# A nanobody against the helix and strand of a DUF3303 protein

The surface covered by this nanobody ran from a short helix, through an acidic loop, to a β-strand of a DUF3303 domain-containing protein from Alphaproteobacteria. All structures and effects on binding described here were computed rather than measured.

Target sequence: MLFRIDYSVDVSNVPAAQERFATMDEKWDGLNLIGRWHEAGNKGFMIVEAEDMVSVGTFCHQWSDLCDLNAVPLMTDEQVGQILSA

Starting nanobody: QVQLQESGGGLVQAGGSLRLSCAASGRTDSLWRMGWFRQAPGKEREFVAAVLTDSGKTYYADSVKGRFTISRDNAKNTVFLQMNSLKPEDTAVYYCAGRLAGYYVTNRGGNFYWGKGTQVTVSS

Modelled complex:
């Protein structure tokens, strides 16, 4: 199942978030990273393939003390096609 | 995709020095950070040092600052950890870790790669 995970870092947390990003061993249990992009404004997002919502929540929990995170489920063209055929 | 091979571990007396090496092979042009983690028996793996491959900026755990130095070969494929003034509490398996840029590679389990580890034992 695909998710977009958006993040935003408050300016007061930026130094800590930058250090954690460079030094942390992020845990990816139940997730596959498709891509991660960072905006110039202390925001960004990633696209992940997830086994379940718990896997998404577990990943987000590693960052929720420094970042505001929002996970949005996504559909593929194939899934849209299934809806259209229904 | 990326293979990491550590060397240089061993037995050393307290106050001594060791130099660890990590050679990277495979799609190494995608690495944006290389570094070292360690795991002592009964403890979780902990961060030791890292270098960003583009800028050369370095990071150290507080427990090793001033004693350990991370450096990188100009060819970008080898990272070194110079460990000075070693203490018994530095005894651990040391793992080389590589992090790929997220926009270059789709990875199982994110964009991290680990070596097999090299044992460092510091006798008192």
């Amino acid at each position: 199942m695909l998710f977009r995970i958006d993040y935003s870092v408050d300016v007061s947390n930026v130094p800590a978030a930058q250090e954690r990003f460079a030094t942390m061993d992020e845990k990816w249990d139940g997730l596959n990273l498709i891509g991660r992009w960072h905006e110039a404004g202390n925001k960004g997002f990633m696209i992940v393939e997830a086994e379940d919502m718990v896997s998404v929540g577990t990943f987000c929990h590693q960052w929720s003390d420094l970042c505001d995170l929002n996970a949005v489920p996504l559909m593929t063209d194939e899934q849209v096609g299934q809806i259209l055929s229904a | 995709q990326v293979q990491l091979q550590e060397s240089g571990g061993g037995l050393v007396q307290a106050g001594g020095s060791l130099r660890l090496s990590c050679a990277a092979s495979g799609r190494t042009d995608s690495l944006w950070r290389m570094g070292w983690f360690r795991q002592a028996p009964g403890k979780e793996r902990e961060f030791v040092a890292a270098v960003l491959t583009d800028s050369g900026k370095t990071y150290y755990a507080d427990s090793v600052k001033g004693r350990f130095t991370i450096s990188r070969d100009n060819a970008k494929n080898t990272v070194f950890l110079q460990m000075n003034s070693l203490k018994p509490e530095d005894t651990a398996v040391y793992y080389c870790a590589g992090r790929l840029a997220g926009y270059y590679v789709t990875n199982r389990g994110g964009n991290f790669y680990w070596g097999k580890g090299t044992q460092v034992t510091v006798s008192s």

Numbering is sequential along each chain and follows no antibody scheme. Initially, binder Trp32, Phe47 and Tyr59 lay against the target helix (Glu19 to Thr23), while binder Phe37, Phe112 and Trp114 met the loop around target Asp25. CDR3 reached the strand at target Asn32 and Leu33. Each mutant was built on and compared with the baseline, the best design up to that point.

## The helix face and neighboring loop

The first mutant combined R33K, G102Q, T106V and G109Y. Binder Arg33 had grazed target Ala22 and Met24, Gly102 had skimmed the strand, Thr106 had no stable contact, and Gly109 had hydrogen-bonded through its backbone to target Asn32. The combination was computed to be unfavorable. No reliable binding mode emerged. Replacing two glycines beside the strand may have crowded it, though no substitution could be singled out.

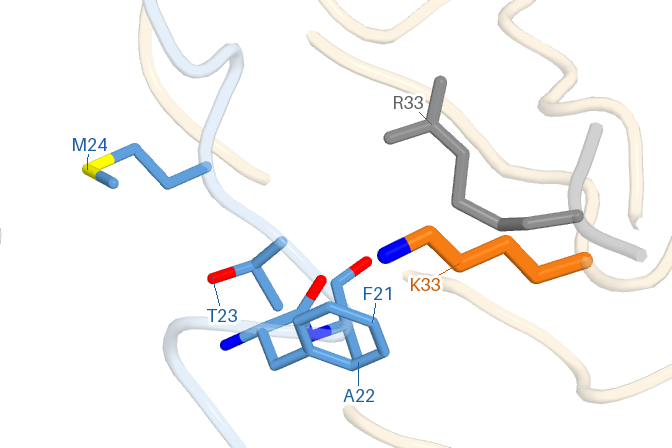
R33K beside target Phe21, Ala22, Thr23 and Met24, with the old side chain gray, the new one orange and target residues blue. Each close-up shows one of several predicted models, with close polar atoms joined by dashes; a bond that most other predictions lack is treated as absent in the text.

Y59R and T106L came next. Tyr59, in CDR2, had rested on target Glu19, Ala22 and Thr23, whereas Thr106 had no lasting partner. Predicted affinity was lower, and the nanobody could not be placed with confidence. Arginine might seem a natural partner for Glu19, but it probably made a poor replacement for a flat ring covering the helix.

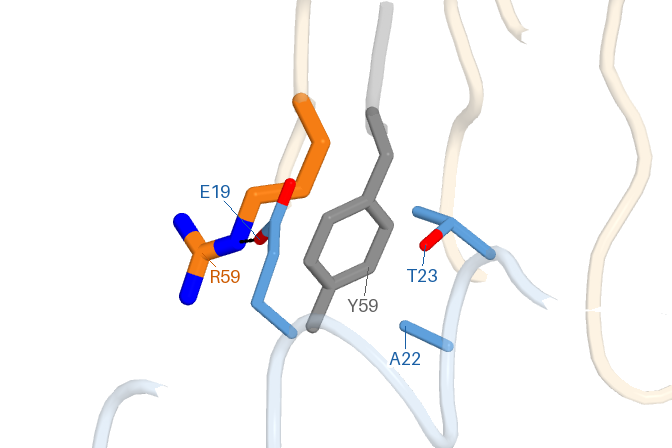
Y59R with target Glu19, Ala22 and Thr23.

Y59H altered the same helix contact, alongside G109S at the glycine bonded to target Asn32. This mutant scored below the baseline, again without a dependable pose. Histidine's smaller, more polar ring may have covered the helix less well, or serine may have disturbed CDR3.

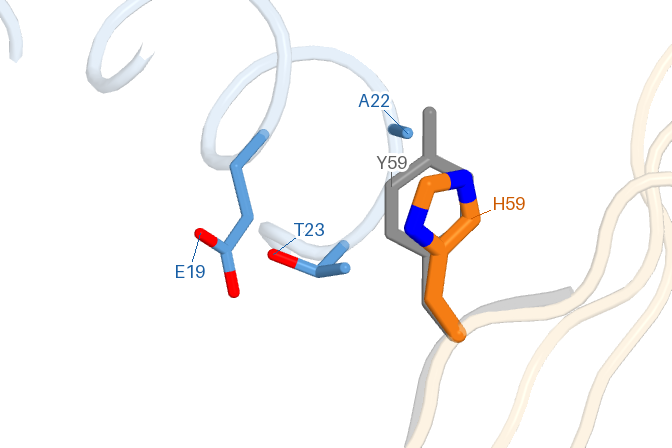
Y59H, overlaid on the earlier pose, near target Glu19, Ala22 and Thr23.

R33N was paired with F112M. Arg33 had only brushed target Ala22 and Met24, and Phe112 had pressed against target Asp25 and Glu26. The pair was predicted to bind more tightly and became the baseline. Asn33 hydrogen-bonded to the backbone of target Ala22, Met112 lightly touched target Met24 and Asp25, and binder Arg99 gained a bond to the Met24 backbone. Helix ends often expose backbone groups that need partners, so these bonds plausibly helped, although the two substitutions were not tested separately.

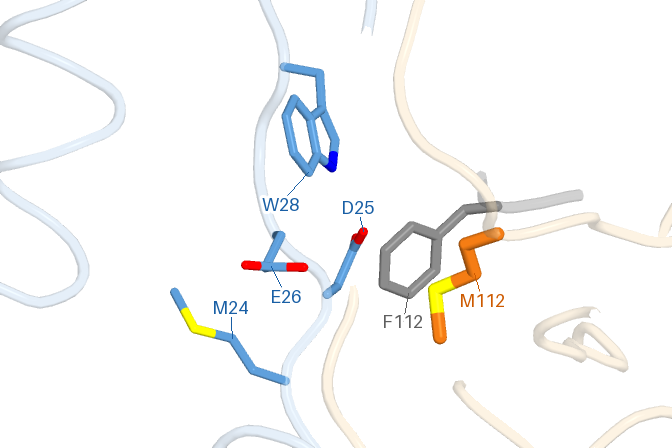
F112M among target Met24, Asp25, Glu26 and Trp28.

## CDR3 along the strand

R108Y and N111R replaced an arginine that skimmed target Asn32 and an asparagine that lay against target Leu33. The result was predicted to be damaging. Tyr108 found no stable partner, while Arg111 leaned on target Trp28 and bonded to the Leu31 backbone. Binder Phe37 lost its contact with target Met24, suggesting that the new interactions came at the cost of fit elsewhere.

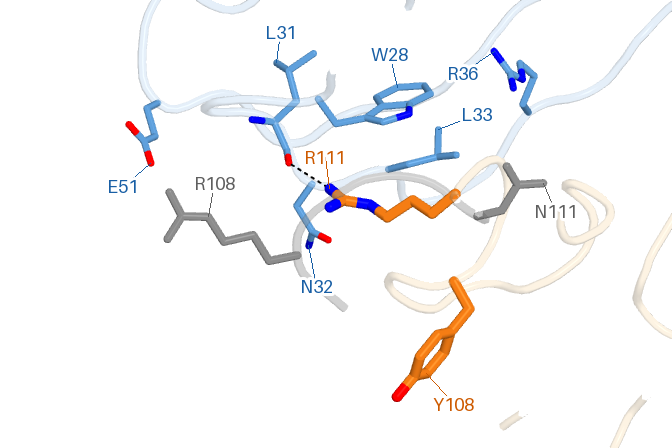
N111R and R108Y with target Trp28, Leu31, Asn32, Leu33 and Arg36.

Two adjacent glycines changed in G109M and G110K. The backbone of Gly109 had hydrogen-bonded to target Asn32 and to the backbones of Leu31 and Leu33, and Gly110 had lain just within reach of target Trp28 and Leu33. Predicted affinity was far lower. With no credible pose to inspect, one likely explanation was that close backbone pairing needed the small size and flexibility of glycine.

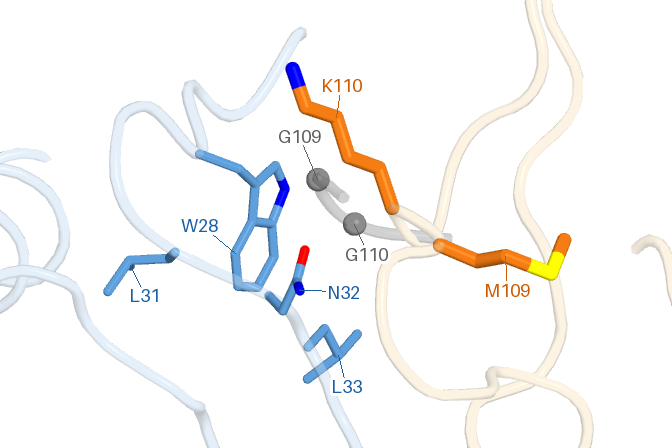
G109M and G110K, superimposed on the earlier pose, by target Trp28, Leu31, Asn32 and Leu33.

Another mutant carried L52F, V105Y, R108K and G109F. Leu52 had made slight contact with target Ala22, Val105 with Leu33 and Ile34, and Arg108 with Asn32, while Gly109 had paired with the strand. It scored far below the baseline and had no well-defined position on the target. Three new aromatic rings may have been too bulky, particularly the one replacing glycine.

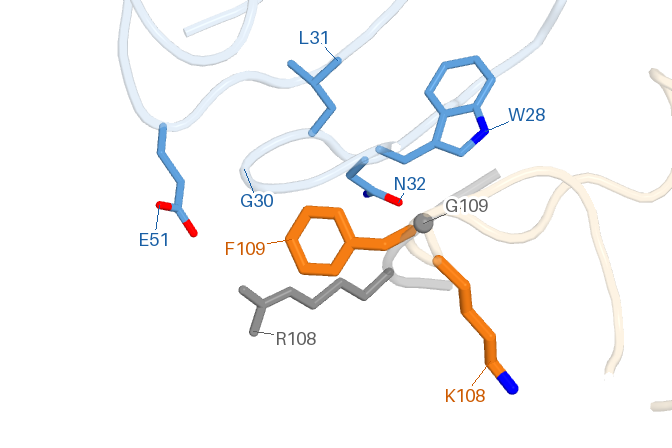
G109F and R108K near target Trp28, Leu31 and Asn32.

## The helix end and the strand's flank

N33R, R99K, V105T and N107P were introduced together. Asn33 had bonded to the backbone of target Ala22, and Arg99 to those of Phe21 and Met24. Val105 had grazed target Leu33 and Ile34, and Asn107 had grazed Asn32. The set was predicted to be tolerated, with essentially no change, and the baseline stayed.

Arg33 kept the Ala22 bond. Lys99 kept the Phe21 bond and formed a salt bridge with target Glu26, but lacked the Met24 bond and, like arginine, sat near the positive target Arg36. Thr105 settled against the strand, Pro107 made no lasting contact, and binder Phe37 left target Met24. Gains and losses apparently canceled.

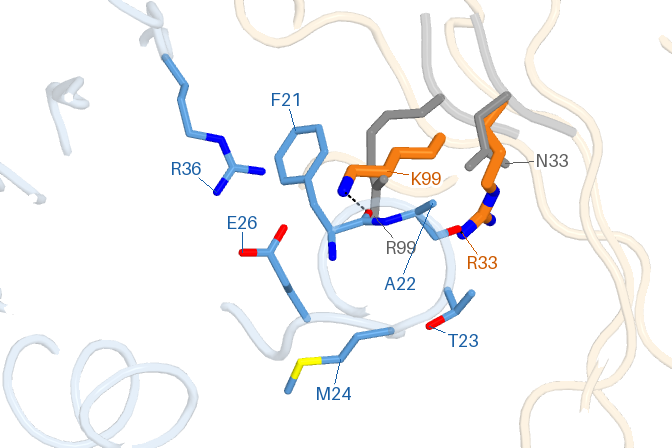
R99K and N33R around target Phe21, Ala22, Met24, Glu26 and Arg36.

D29E and N107G involved peripheral positions: Asp29 had no consistent partner, and Asn107 had only brushed target Asn32. This mutant was computed to be favorable and was carried forward. Glu29 remained uninvolved and Gly107 still only brushed Asn32, so their contacts did not explain the gain.

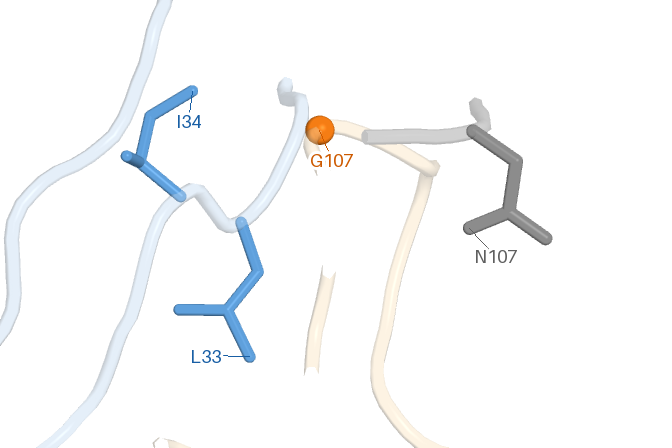
N107G, with the old binder overlaid on the new pose, near target Leu33 and Ile34.

Then came N33Q, V105F, G107A and G109N. Asn33 had held the backbone of target Ala22, Val105 had rested on Leu33, Gly107 had skimmed Asn32, and Gly109 had bonded to Asn32 and Leu33. The mutant was predicted to bind much more weakly, and no trustworthy pose was found. Added bulk along the strand was a plausible cause, though the longer amide at position 33 could also have contributed.

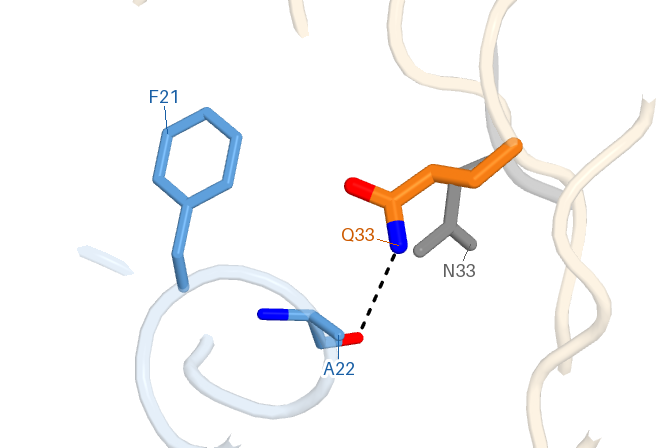
N33Q beside target Phe21 and Ala22.

R108H and G110I changed two light contacts, Arg108 with target Asn32 and Gly110 with target Trp28 and Leu33. The pair scored below the baseline. Yet His108 lay against Asn32 and hydrogen-bonded to it, and binder Asn111 did the same with Trp28. Ile110 had no steady partner. Its branched side chain may have strained the loop, a cost the added contacts would not reveal.

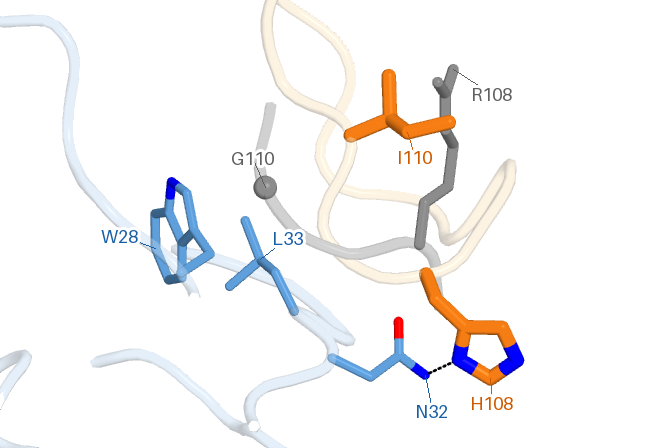
R108H and G110I with target Trp28, Asn32 and Leu33.

N33R and R99K were then tried as a pair. Asn33 had bonded to the backbone of target Ala22, and Arg99 by now to those of Ala22 and Met24. Predicted affinity was lower. Arg33 preserved its bond, and binder Arg108 gained contact with target Asn32. Lys99 instead bonded to target Phe21 and formed the Glu26 salt bridge, close to Arg36. Arginine's broad guanidinium group may have bridged the backbone carbonyls better, though the earlier mutant containing this pair, with two more substitutions and a different baseline, had come out level.

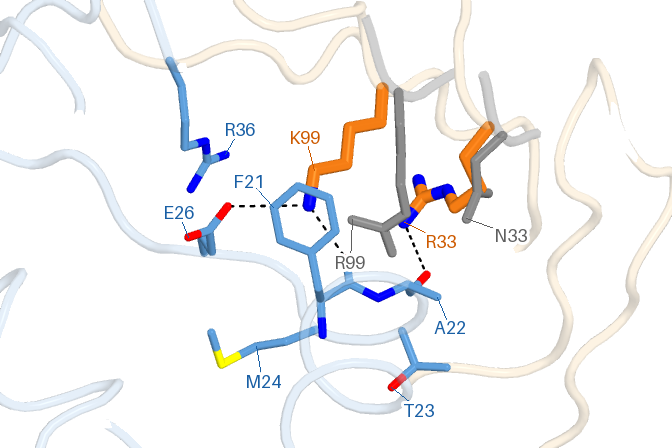
R99K and N33R with target Phe21, Ala22, Met24, Glu26 and Arg36.

## Across the helix and strand

Y59R was combined with R108L. Tyr59 had covered target Glu19, Ala22 and Thr23, and Arg108 had been at the fringe of target Asn32. This was computed to be strongly unfavorable, with no convincing placement. Both Arg59 mutants behaved this way despite different accompanying substitutions, which pointed toward loss of the ring.

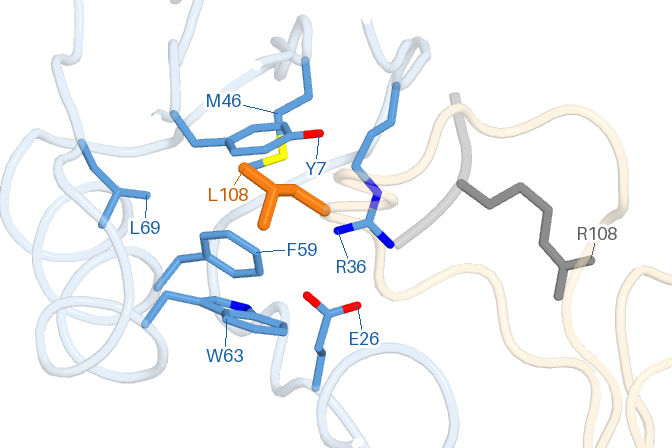
R108L, overlaid on the earlier pose, with target residues including Glu26, Arg36 and Trp63.

In G107L and G109S, the first glycine had lightly touched target Asn32 and the second had hydrogen-bonded to Asn32 and Leu33. The mutant was predicted to bind more weakly. Neither Leu107 nor Ser109 kept a stable contact, suggesting that even serine at position 109 could disrupt pairing with the strand.

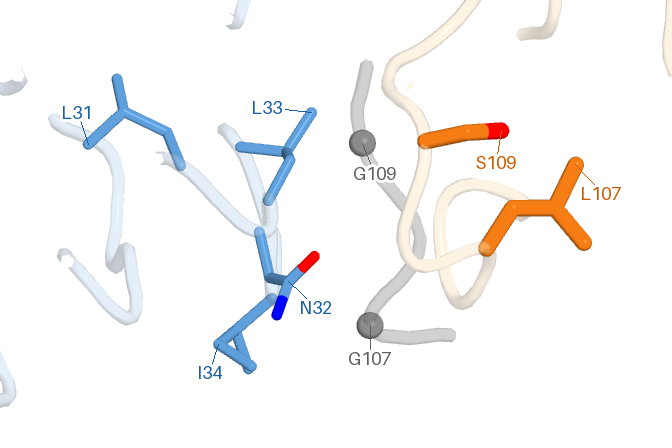
G109S and G107L along target Leu31, Asn32, Leu33 and Ile34.

R99V and G110M replaced the arginine bonded to the backbones of target Ala22 and Met24, and the glycine skimming Trp28 and Leu33. The change was predicted to be severely damaging and left the pose uncertain. Valine's side chain cannot donate hydrogen bonds, and methionine may also have distorted the loop.

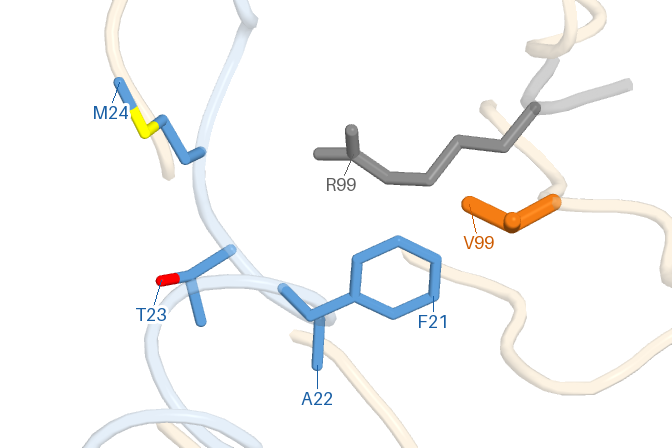
R99V near target Phe21, Ala22, Thr23 and Met24.

Y59F was made with L100A, Y104A and G107I. Tyr59 had lain across target Glu19, Ala22 and Thr23, Leu100 and Tyr104 had no regular partners, and Gly107 had grazed target Asn32. The mutant was predicted to be advantageous and became the baseline. Phe59 kept the same helix contacts, so the hydroxyl appeared dispensable. Ala100, Ala104 and Ile107 made no stable contacts, leaving the source of the gain unclear.

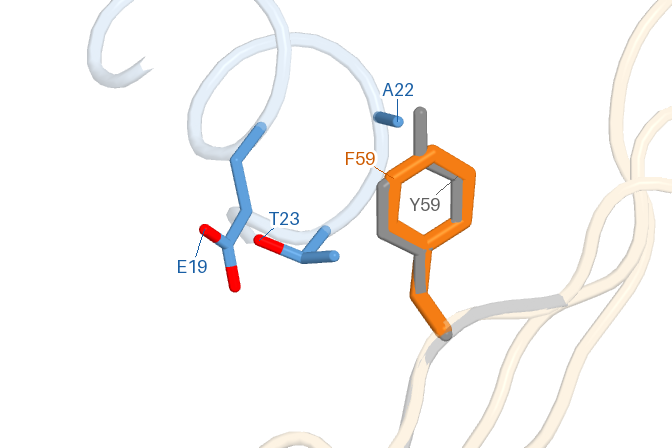
Y59F against target Glu19, Ala22 and Thr23.

## The interface as a whole

That mutant was the best overall, carrying D29E, R33N, Y59F, L100A, Y104A, N107I and F112M relative to the start. It scored far above the starting nanobody, although its predicted interface was only moderately confident.

Final nanobody: QVQLQESGGGLVQAGGSLRLSCAASGRTESLWNMGWFRQAPGKEREFVAAVLTDSGKTFYADSVKGRFTISRDNAKNTVFLQMNSLKPEDTAVYYCAGRAAGYAVTIRGGNMYWGKGTQVTVSS

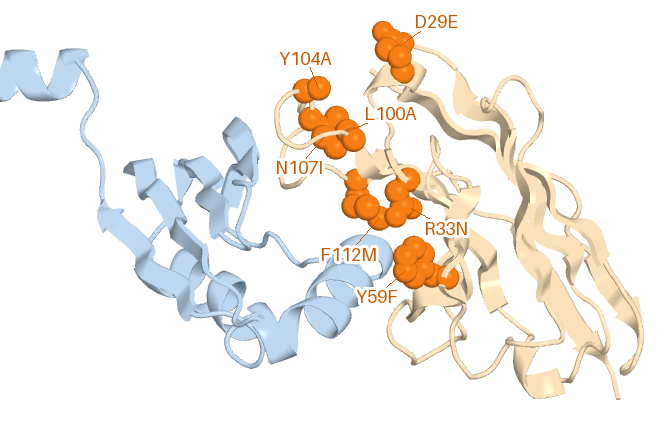
The final complex, with the target pale blue, the binder pale orange and side chains that differ from the start as orange spheres.

On the target helix, the predictions favored aromatic cover from binder Trp32, Phe47 and either phenylalanine or tyrosine at position 59. At the helix end they favored hydrogen-bond donors, with binder Asn33 reaching the Ala22 backbone and Arg99 the backbones of Ala22, Thr23 and Met24. Target Asp25 sat against binder Phe37 and Trp114 and formed a salt bridge with binder Arg45.

Along the strand, the predictions favored close backbone contact. Binder Gly109 bonded to target Asn32 and Leu33, and Gly102 to Arg36, while binder Val105 and Asn111 rested on Leu33 and Tyr103 on target Trp37. The changes to avoid were arginine or histidine at binder position 59, valine at 99, and any side chain at 109 or 110. Every mutant carrying one of these scored below its baseline, although each also carried other substitutions.